Mutating a minibinder against an Asgard KH domain protein

The target, a K Homology domain-containing protein from the Asgard group: MHFQETVRVPMERVGVIVGRNGRVRKRIEELTNTKIEVDSEGTVTIRSPEDSDDPVLAWRARDIIRAMARGFSPKNALTLIDEDARLVVVSLREIVGPSPNQLKRVAGRIIGERGRTRRVIERTTETKISVYGKTVSLIGFDPGLQYAHKAVDMLIGGAPHNAVYAMLERARRQMTRLEAELWEDTDL

The starting binder, 88 residues long: GTERIERLLEKAAAKIEKLDPEEALRFAKRAARRIAKIAKREGVSKEELKKFLERLLEIFDRFIGKRSEKVYKRFKRVIEMYIFELFL

Predicted starting complex, target first:
């Protein structure tokens, strides 16, 4: 049984997905045991062989392509090779409606002045965030990803930035405690 | 400084030895992420980080490779991804 699926990507993202000399596409194909074809209209076709012994890899390839379509660099999208990594795509249009001014305002709250808010979320939760078009997308691992998603939801809902930062500080302490227990060493 | 990464590798080896292949995979992936984070924090070169990641793969192979080649290949894929992105 062959896996084949298509993903439509913005034309301006095709170059990122293919990479210089096709090296990004080739590497995704190697890591996921798939073949990836991009047509002149931005349709990406992903195929895997029938005899693949790890069909989850084809789903990883699809998610990697989706991540790059939503503005992630190849470096950040390739995190999705790890089965524990998740991609979350939040449609701003579905939450605040089609108003360009509201979309810009909410995106601005998530990014923050000179990108500060996004960096705080990313560093605290060890996630990557892409604000692209009408979406905000996140890549990461739970529980950090769960906290980052909550931070984004709070910002969309109008929460003050200091409330978001307070929540993130509590999350940081909890995650630090869990890591110390895992390694039985507080210096790591 | 590389001392924390060396200590982490020592702890990782001890834990991987005691885990079944699927548990070892989940743990080893967390170890790889932690090594990369420490390397960035402490300014470890990408060439040195590559060597540490390869060391972790060798440790994983030693304890898991003969027990499950399928699980070993899954971890190798993650390590190859990390190394690729270092030079991307």
């Amino acid at each position: 049984m062959h896996f084949q699926e298509t993903v439509r990507v913005p034309m301006e993202r095709v170059g990122v997905i293919v990479g210089r000399n096709g090296r990004v596409r080739k590497r995704i194909e190697e890591l996921t045991n798939t073949k990836i074809e991009v047509d002149s209209e931005g349709t990406v076709t992903i195929r895997s062989p029938e005899d693949s012994d790890d069909p989850v890899l084809a789903w990883r390839a699809r998610d990697i392509i989706r991540a790059m379509a939503r503005g992630f660099s190849p470096k950040n999208a390739l995190t999705l090779i790890d089965e524990d990594a998740r991609l979350v795509v939040v449609s701003l249009r579905e939450i605040v409606g089609p108003s360009p001014n509201q979309l810009k305002r909410v995106a601005g709250r998530i990014i923050g002045e000179r990108g500060r808010t996004r960096r705080v979320i990313e560093r605290t939760t060890e996630t990557k965030i892409s604000v692209y078009g009408k979406t905000v997308s996140l890549i990461g691992f739970d529980p950090g990803l769960q906290y980052a998603h909550k931070a984004v939801d709070m910002l969309i809902g109008g929460a003050p930035h200091n409330a978001v930062y307070a929540m993130l500080e509590r999350a940081r302490r909890q995650m630090t405690r869990l890591e110390a227990e895992l390694w039985e060493d507080t210096d790591l | 400084g590389t001392e924390r990464i060396e200590r982490l590798l020592e702890k990782a080896a001890a834990k991987i030895e005691k885990l079944d292949p699927e548990e070892a995979l989940r743990f080893a992936k967390r170890a790889a992420r932690r090594i990369a984070k420490i390397a960035k924090r402490e300014g470890v070169s990408k060439e040195e980080l590559k060597k540490f990641l390869e060391r972790l793969l060798e440790i994983f192979d030693r304890f898991i490779g003969k027990r499950s080649e399928k699980v070993y290949k899954r971890f190798k894929r993650v390590i190859e991804m990390y190394i690729f992105e270092l030079f991307l």

The site has two main parts. Binder helices 1 and 2 meet the target's acidic tail, including its hydrophobic L182, W183 and L188. Binder helix 4 lies against the target's L31, L78 and I81, beside an acidic loop running from D82 to D84. All structures and outcomes here are computed, and none comes from an experiment. Each mutant is compared with the parent sequence, meaning the best design so far.

1. F to Y at position 27 comes with R to L at position 34. The phenylalanine rests on target L182 and W183, and the arginine hydrogen-bonds to the target's L188 backbone. The model says the pair greatly weakens the interface. L34 reaches target W183, but Y27 has no stable contact and helix 1 loses several links to the tail. A hydroxyl may suit this hydrophobic spot poorly, though either mutation could be responsible.

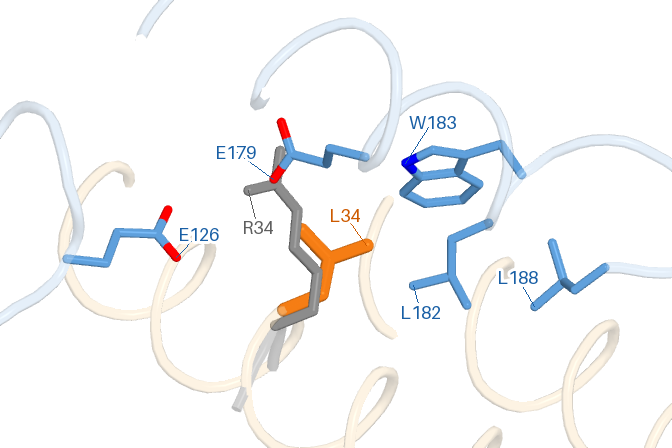
R to L at position 34 near target E179, W183 and L188, with the old side chain gray, the new one orange and target residues blue. The close-ups each come from a single predicted structure, whose polar contacts are dashed; only those that persist from model to model count as bonds in the text.

2. Next are R to K at position 4, which touches target D187 and L188, and K to E at position 37, which forms a salt bridge with target E126. Computed binding is essentially unaltered. K4 keeps the same neighbors. E37 faces a like charge, but binder R34 now pairs with target E126, perhaps compensating.

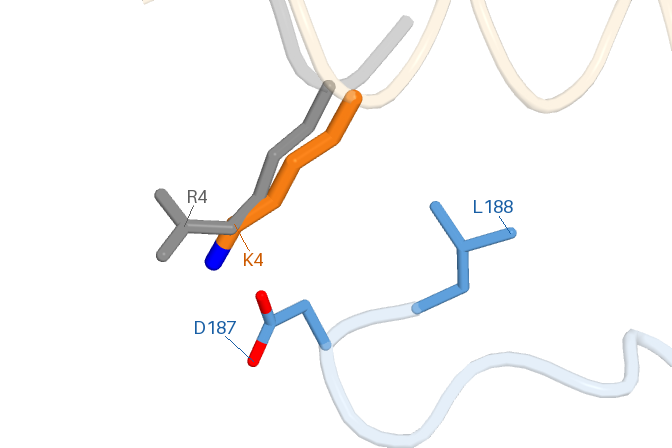
R to K at position 4, beside target D187 and L188.

3. R to H at position 26 joins R to K at position 34. The first arginine grazes target D84, and the second bonds to the target's L188 backbone. Together they render the binder more potent in the prediction. H26 hydrogen-bonds to target D84, while K34 pairs with target E179 and lies along W183 and L188. Either could supply the gain, and this mutant becomes the parent sequence.

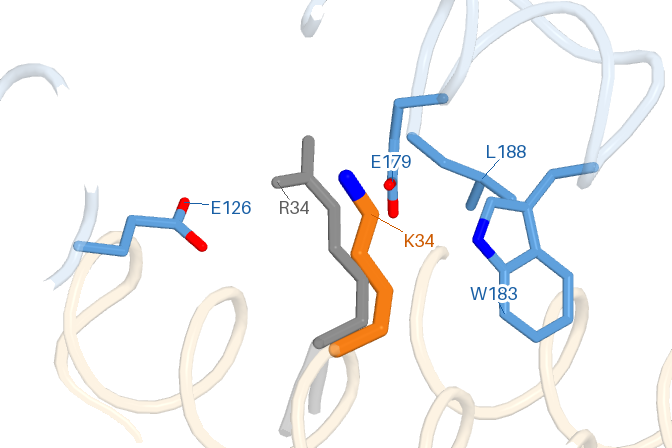
R to K at position 34, among target E126, E179, W183 and L188.

4. F to L at position 27 accompanies E to V at position 85. The old residues contact target L182 and W183, and target K75, respectively. The change is predicted to help binding. L27 keeps W183, and V85 adds target L78, plausibly extending helix 4's hydrophobic face. Binder K11 and K15 also settle against target W183, although K34 loses its salt bridge. Credit cannot be divided, and both mutations carry forward.

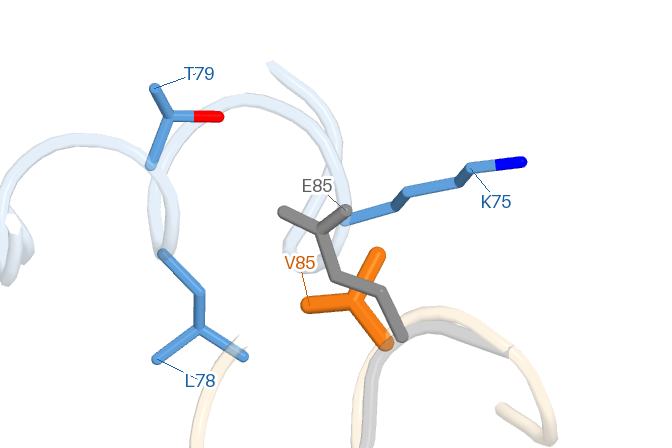
E to V at position 85, near target K75, L78 and T79.

5. R to N at position 7 replaces a salt-bridge partner of target D185 and D187, and E to D at position 80 shortens a residue that skims target R27 and L31. The pair has no appreciable effect on modelled binding. N7 hydrogen-bonds to target D185, and D80 makes a backbone hydrogen bond with target R27, possibly offsetting the lost charge pairing.

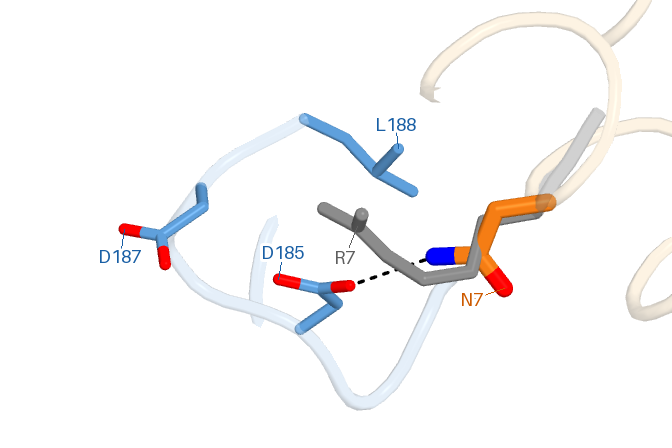
R to N at position 7, with target D185, D187 and L188.

6. K to A at position 29 removes a lysine that forms salt bridges with target D82 and D84. With it, the binder appears in the model to bind more tightly. Alanine hardly reaches the target, but binder Y82 gains a hydrogen bond to target D82, and binder H26 leans on target D84. The smaller side chain may let its neighbors fit the loop better. This is the new parent sequence.

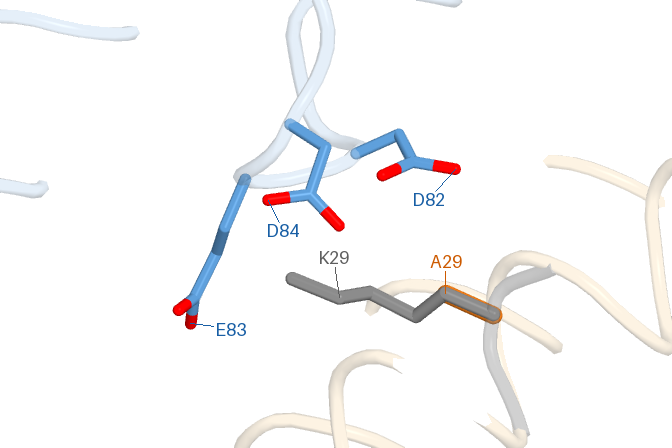
K to A at position 29, facing target D82, E83 and D84.

7. K to M at position 11 is paired with L to V at position 27. Both old residues touch target W183, and the lysine also bonds to the tail's backbone. The model says the interface stays about as strong. The backbone bonds go, but both replacements still meet the tryptophan, which may be what matters more.

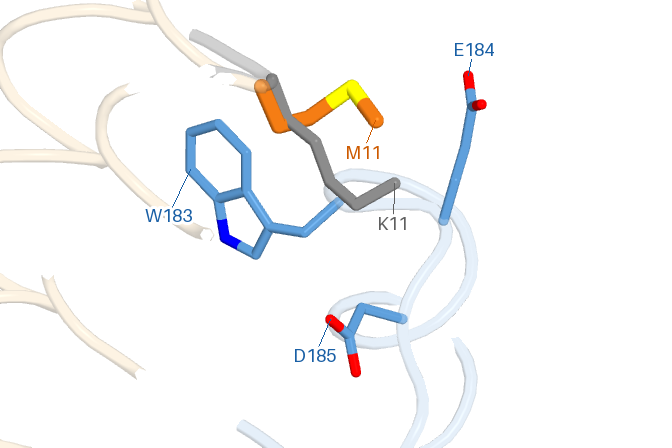
K to M at position 11, alongside target W183, E184 and D185.

8. K to H at position 15 changes a residue that bonds to the target's L182 backbone and rests on W183. Computed binding is much the same. Histidine preserves both interactions, suggesting that a full positive charge is unnecessary.

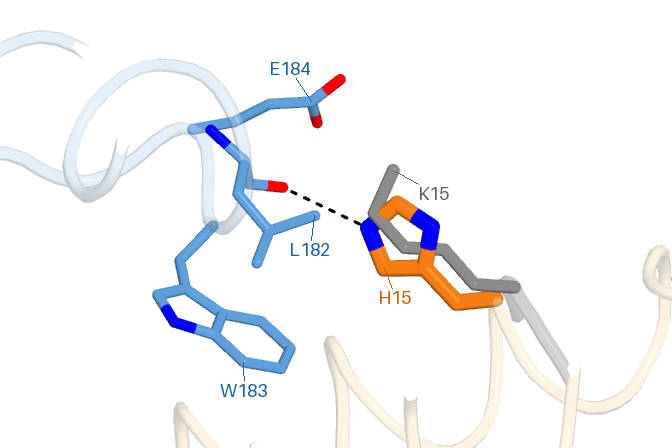
K to H at position 15, near target L182, W183 and E184.

9. K to L at position 15 replaces that same lysine beside target L182 and W183. It renders the binder neither more nor less potent in the prediction. Leucine keeps only the tryptophan contact, so the hydrogen bond looks dispensable too.

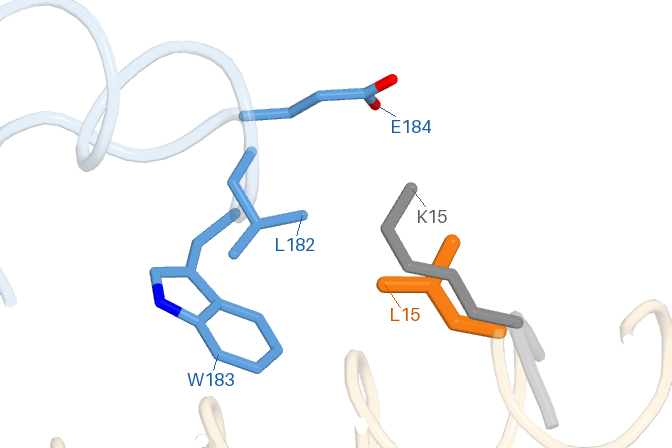
K to L at position 15, near target L182, W183 and E184.

10. L to F at position 25, which brushes target E83, comes with K to E at position 37, the partner of target E126. The change is predicted to be neutral. F25 contacts E83 more fully, while E37 again faces a like charge. With mutant 2, this suggests the salt bridge is not essential.

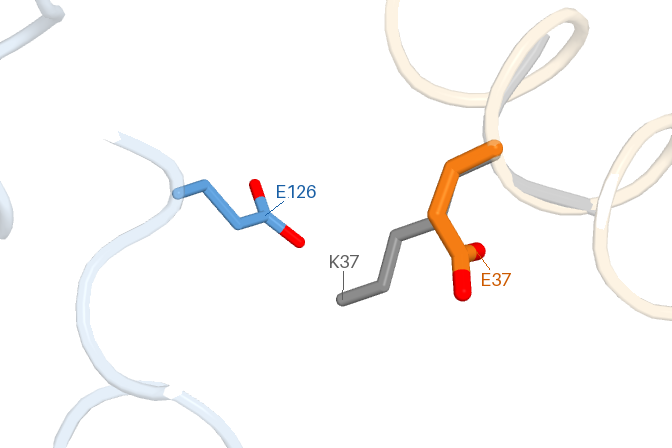
K to E at position 37, opposite target E126.

11. R to F at position 77 replaces an arginine that bonds to the target's L31 backbone and lies against L31, L57 and I81. Modelled binding shows no real effect. Phenylalanine keeps only L31, but binder V78 now reaches target I81, perhaps making up the difference.

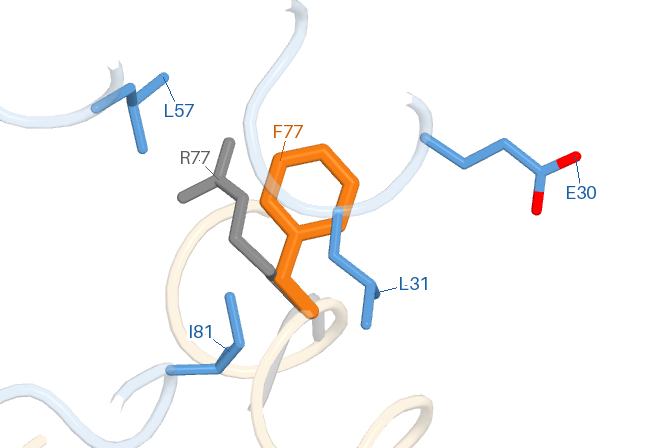
R to F at position 77, among target E30, L31, L57 and I81.

12. L to F at position 8 enlarges a residue touching target W183. The binder appears, by computation, to bind just as tightly. The ring also reaches target L188, but binder R4 loses contacts with D187 and L188, so this may be an even trade.

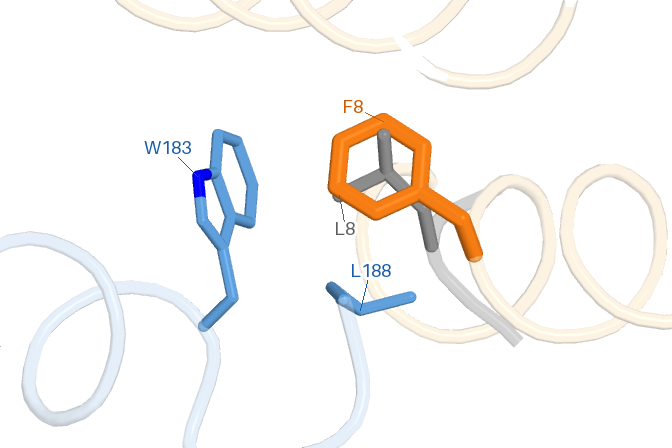
L to F at position 8, beside target W183 and L188.

13. F to H at position 84 alters a ring lying against target R27 and L78. The model says the interface holds about level. Histidine gives up L78 but hydrogen-bonds to R27, a reasonable exchange where polar and hydrophobic surfaces meet.

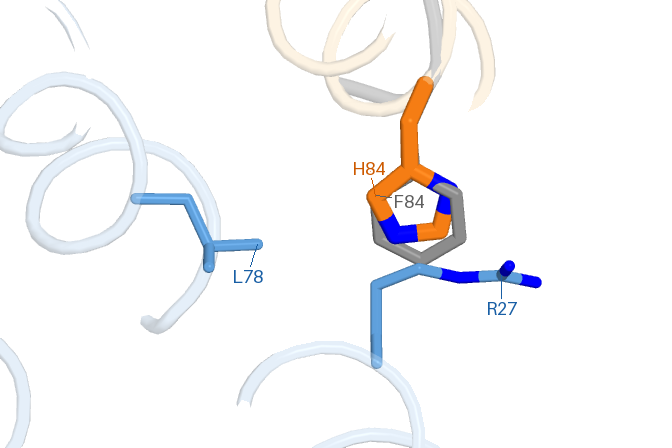
F to H at position 84, with target R27 and L78.

14. L to I at position 8, against target W183, accompanies M to W at position 81, nestled among target L31, L78, T79 and I81. Computed binding is far weaker. Both replacements keep their neighbors, and W81 even bonds to the target's L78 backbone, while binder R4 and K11 lose links to the tail. The contacts do not clearly explain so large a drop. Tryptophan may be too bulky, but the branched isoleucine could also be at fault.

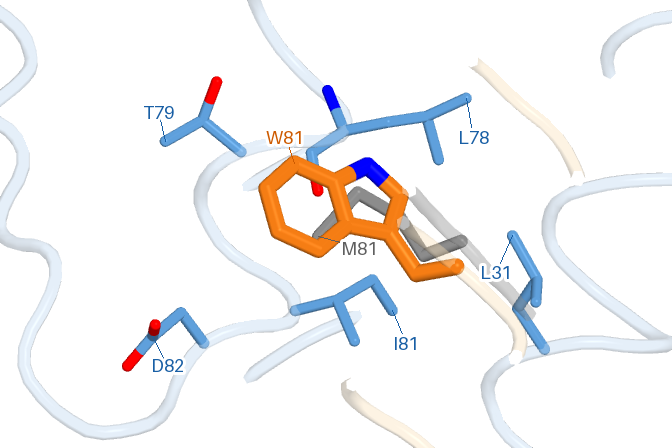
M to W at position 81, among target L31, L78, T79, I81 and D82.

15. R to Y at position 30 is combined with V to F at position 78. The arginine pairs with target E179 and touches L182, and the valine contacts target D82. They render the binder far less potent in the prediction. Y30 hydrogen-bonds to E179 and adds target W183, and F78 stays on D82, but binder Y82 loses its hold on that aspartate. The lost salt bridge or crowding at the loop could each be the cause.

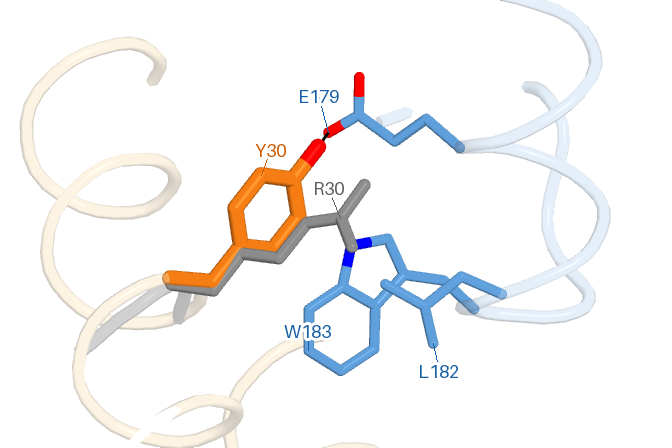
R to Y at position 30, near target E179, L182 and W183.

16. R to F at position 7, the partner of target D185 and D187, joins L to M at position 25, at the fringe of target E83. The change is neutral for predicted binding. F7 rests on D185 and M25 on E83. Binder R4 and K11 form new salt bridges with the tail, whose many acids seem to offer interchangeable partners.

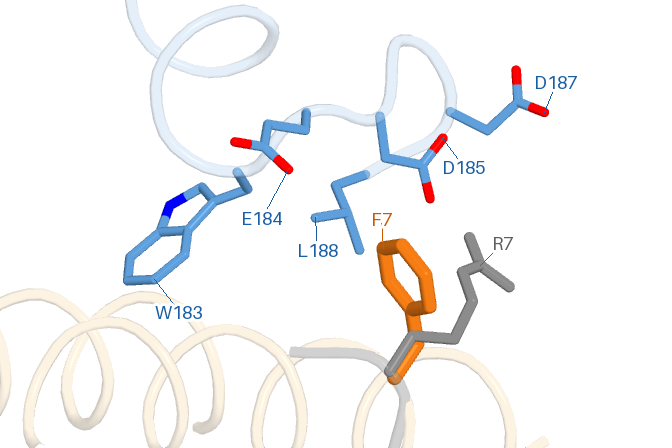
R to F at position 7, along the target's tail from W183 to L188.

The best design is mutant 6, predicted to bind far better than the start, with a confidently modelled interface. It carries R to H at position 26, F to L at position 27, K to A at position 29, R to K at position 34 and E to V at position 85.

Its sequence: GTERIERLLEKAAAKIEKLDPEEALHLAARAARKIAKIAKREGVSKEELKKFLERLLEIFDRFIGKRSEKVYKRFKRVIEMYIFVLFL

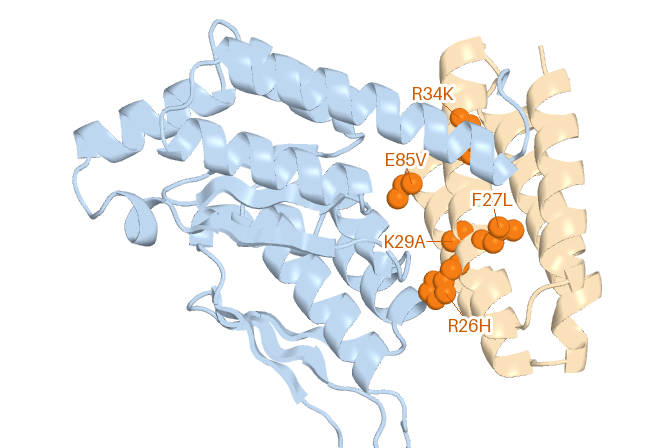
The final complex, with the target pale blue, the binder pale orange and side chains that differ from the start as orange spheres.

So what does this target want? The predictions favor nonpolar surface around its W183, supplied by binder L8, L27, A31 and the stems of K11 and K15, and a hydrophobic helix 4, with M81, F84 and V85 covering target L78. At the target's acidic loop they favor a small residue at binder position 29, with H26 and Y82 as hydrogen-bond partners. Binder R30 is worth keeping opposite target E179, and K34 beside target L188, while positions 7, 15, 37 and 77 tolerate losing their positive charge.

The combinations to avoid are Y27 with L34, I8 with W81, and Y30 with F78. Each brings a larger aromatic side chain into the interface, though none of these mutations is tested alone.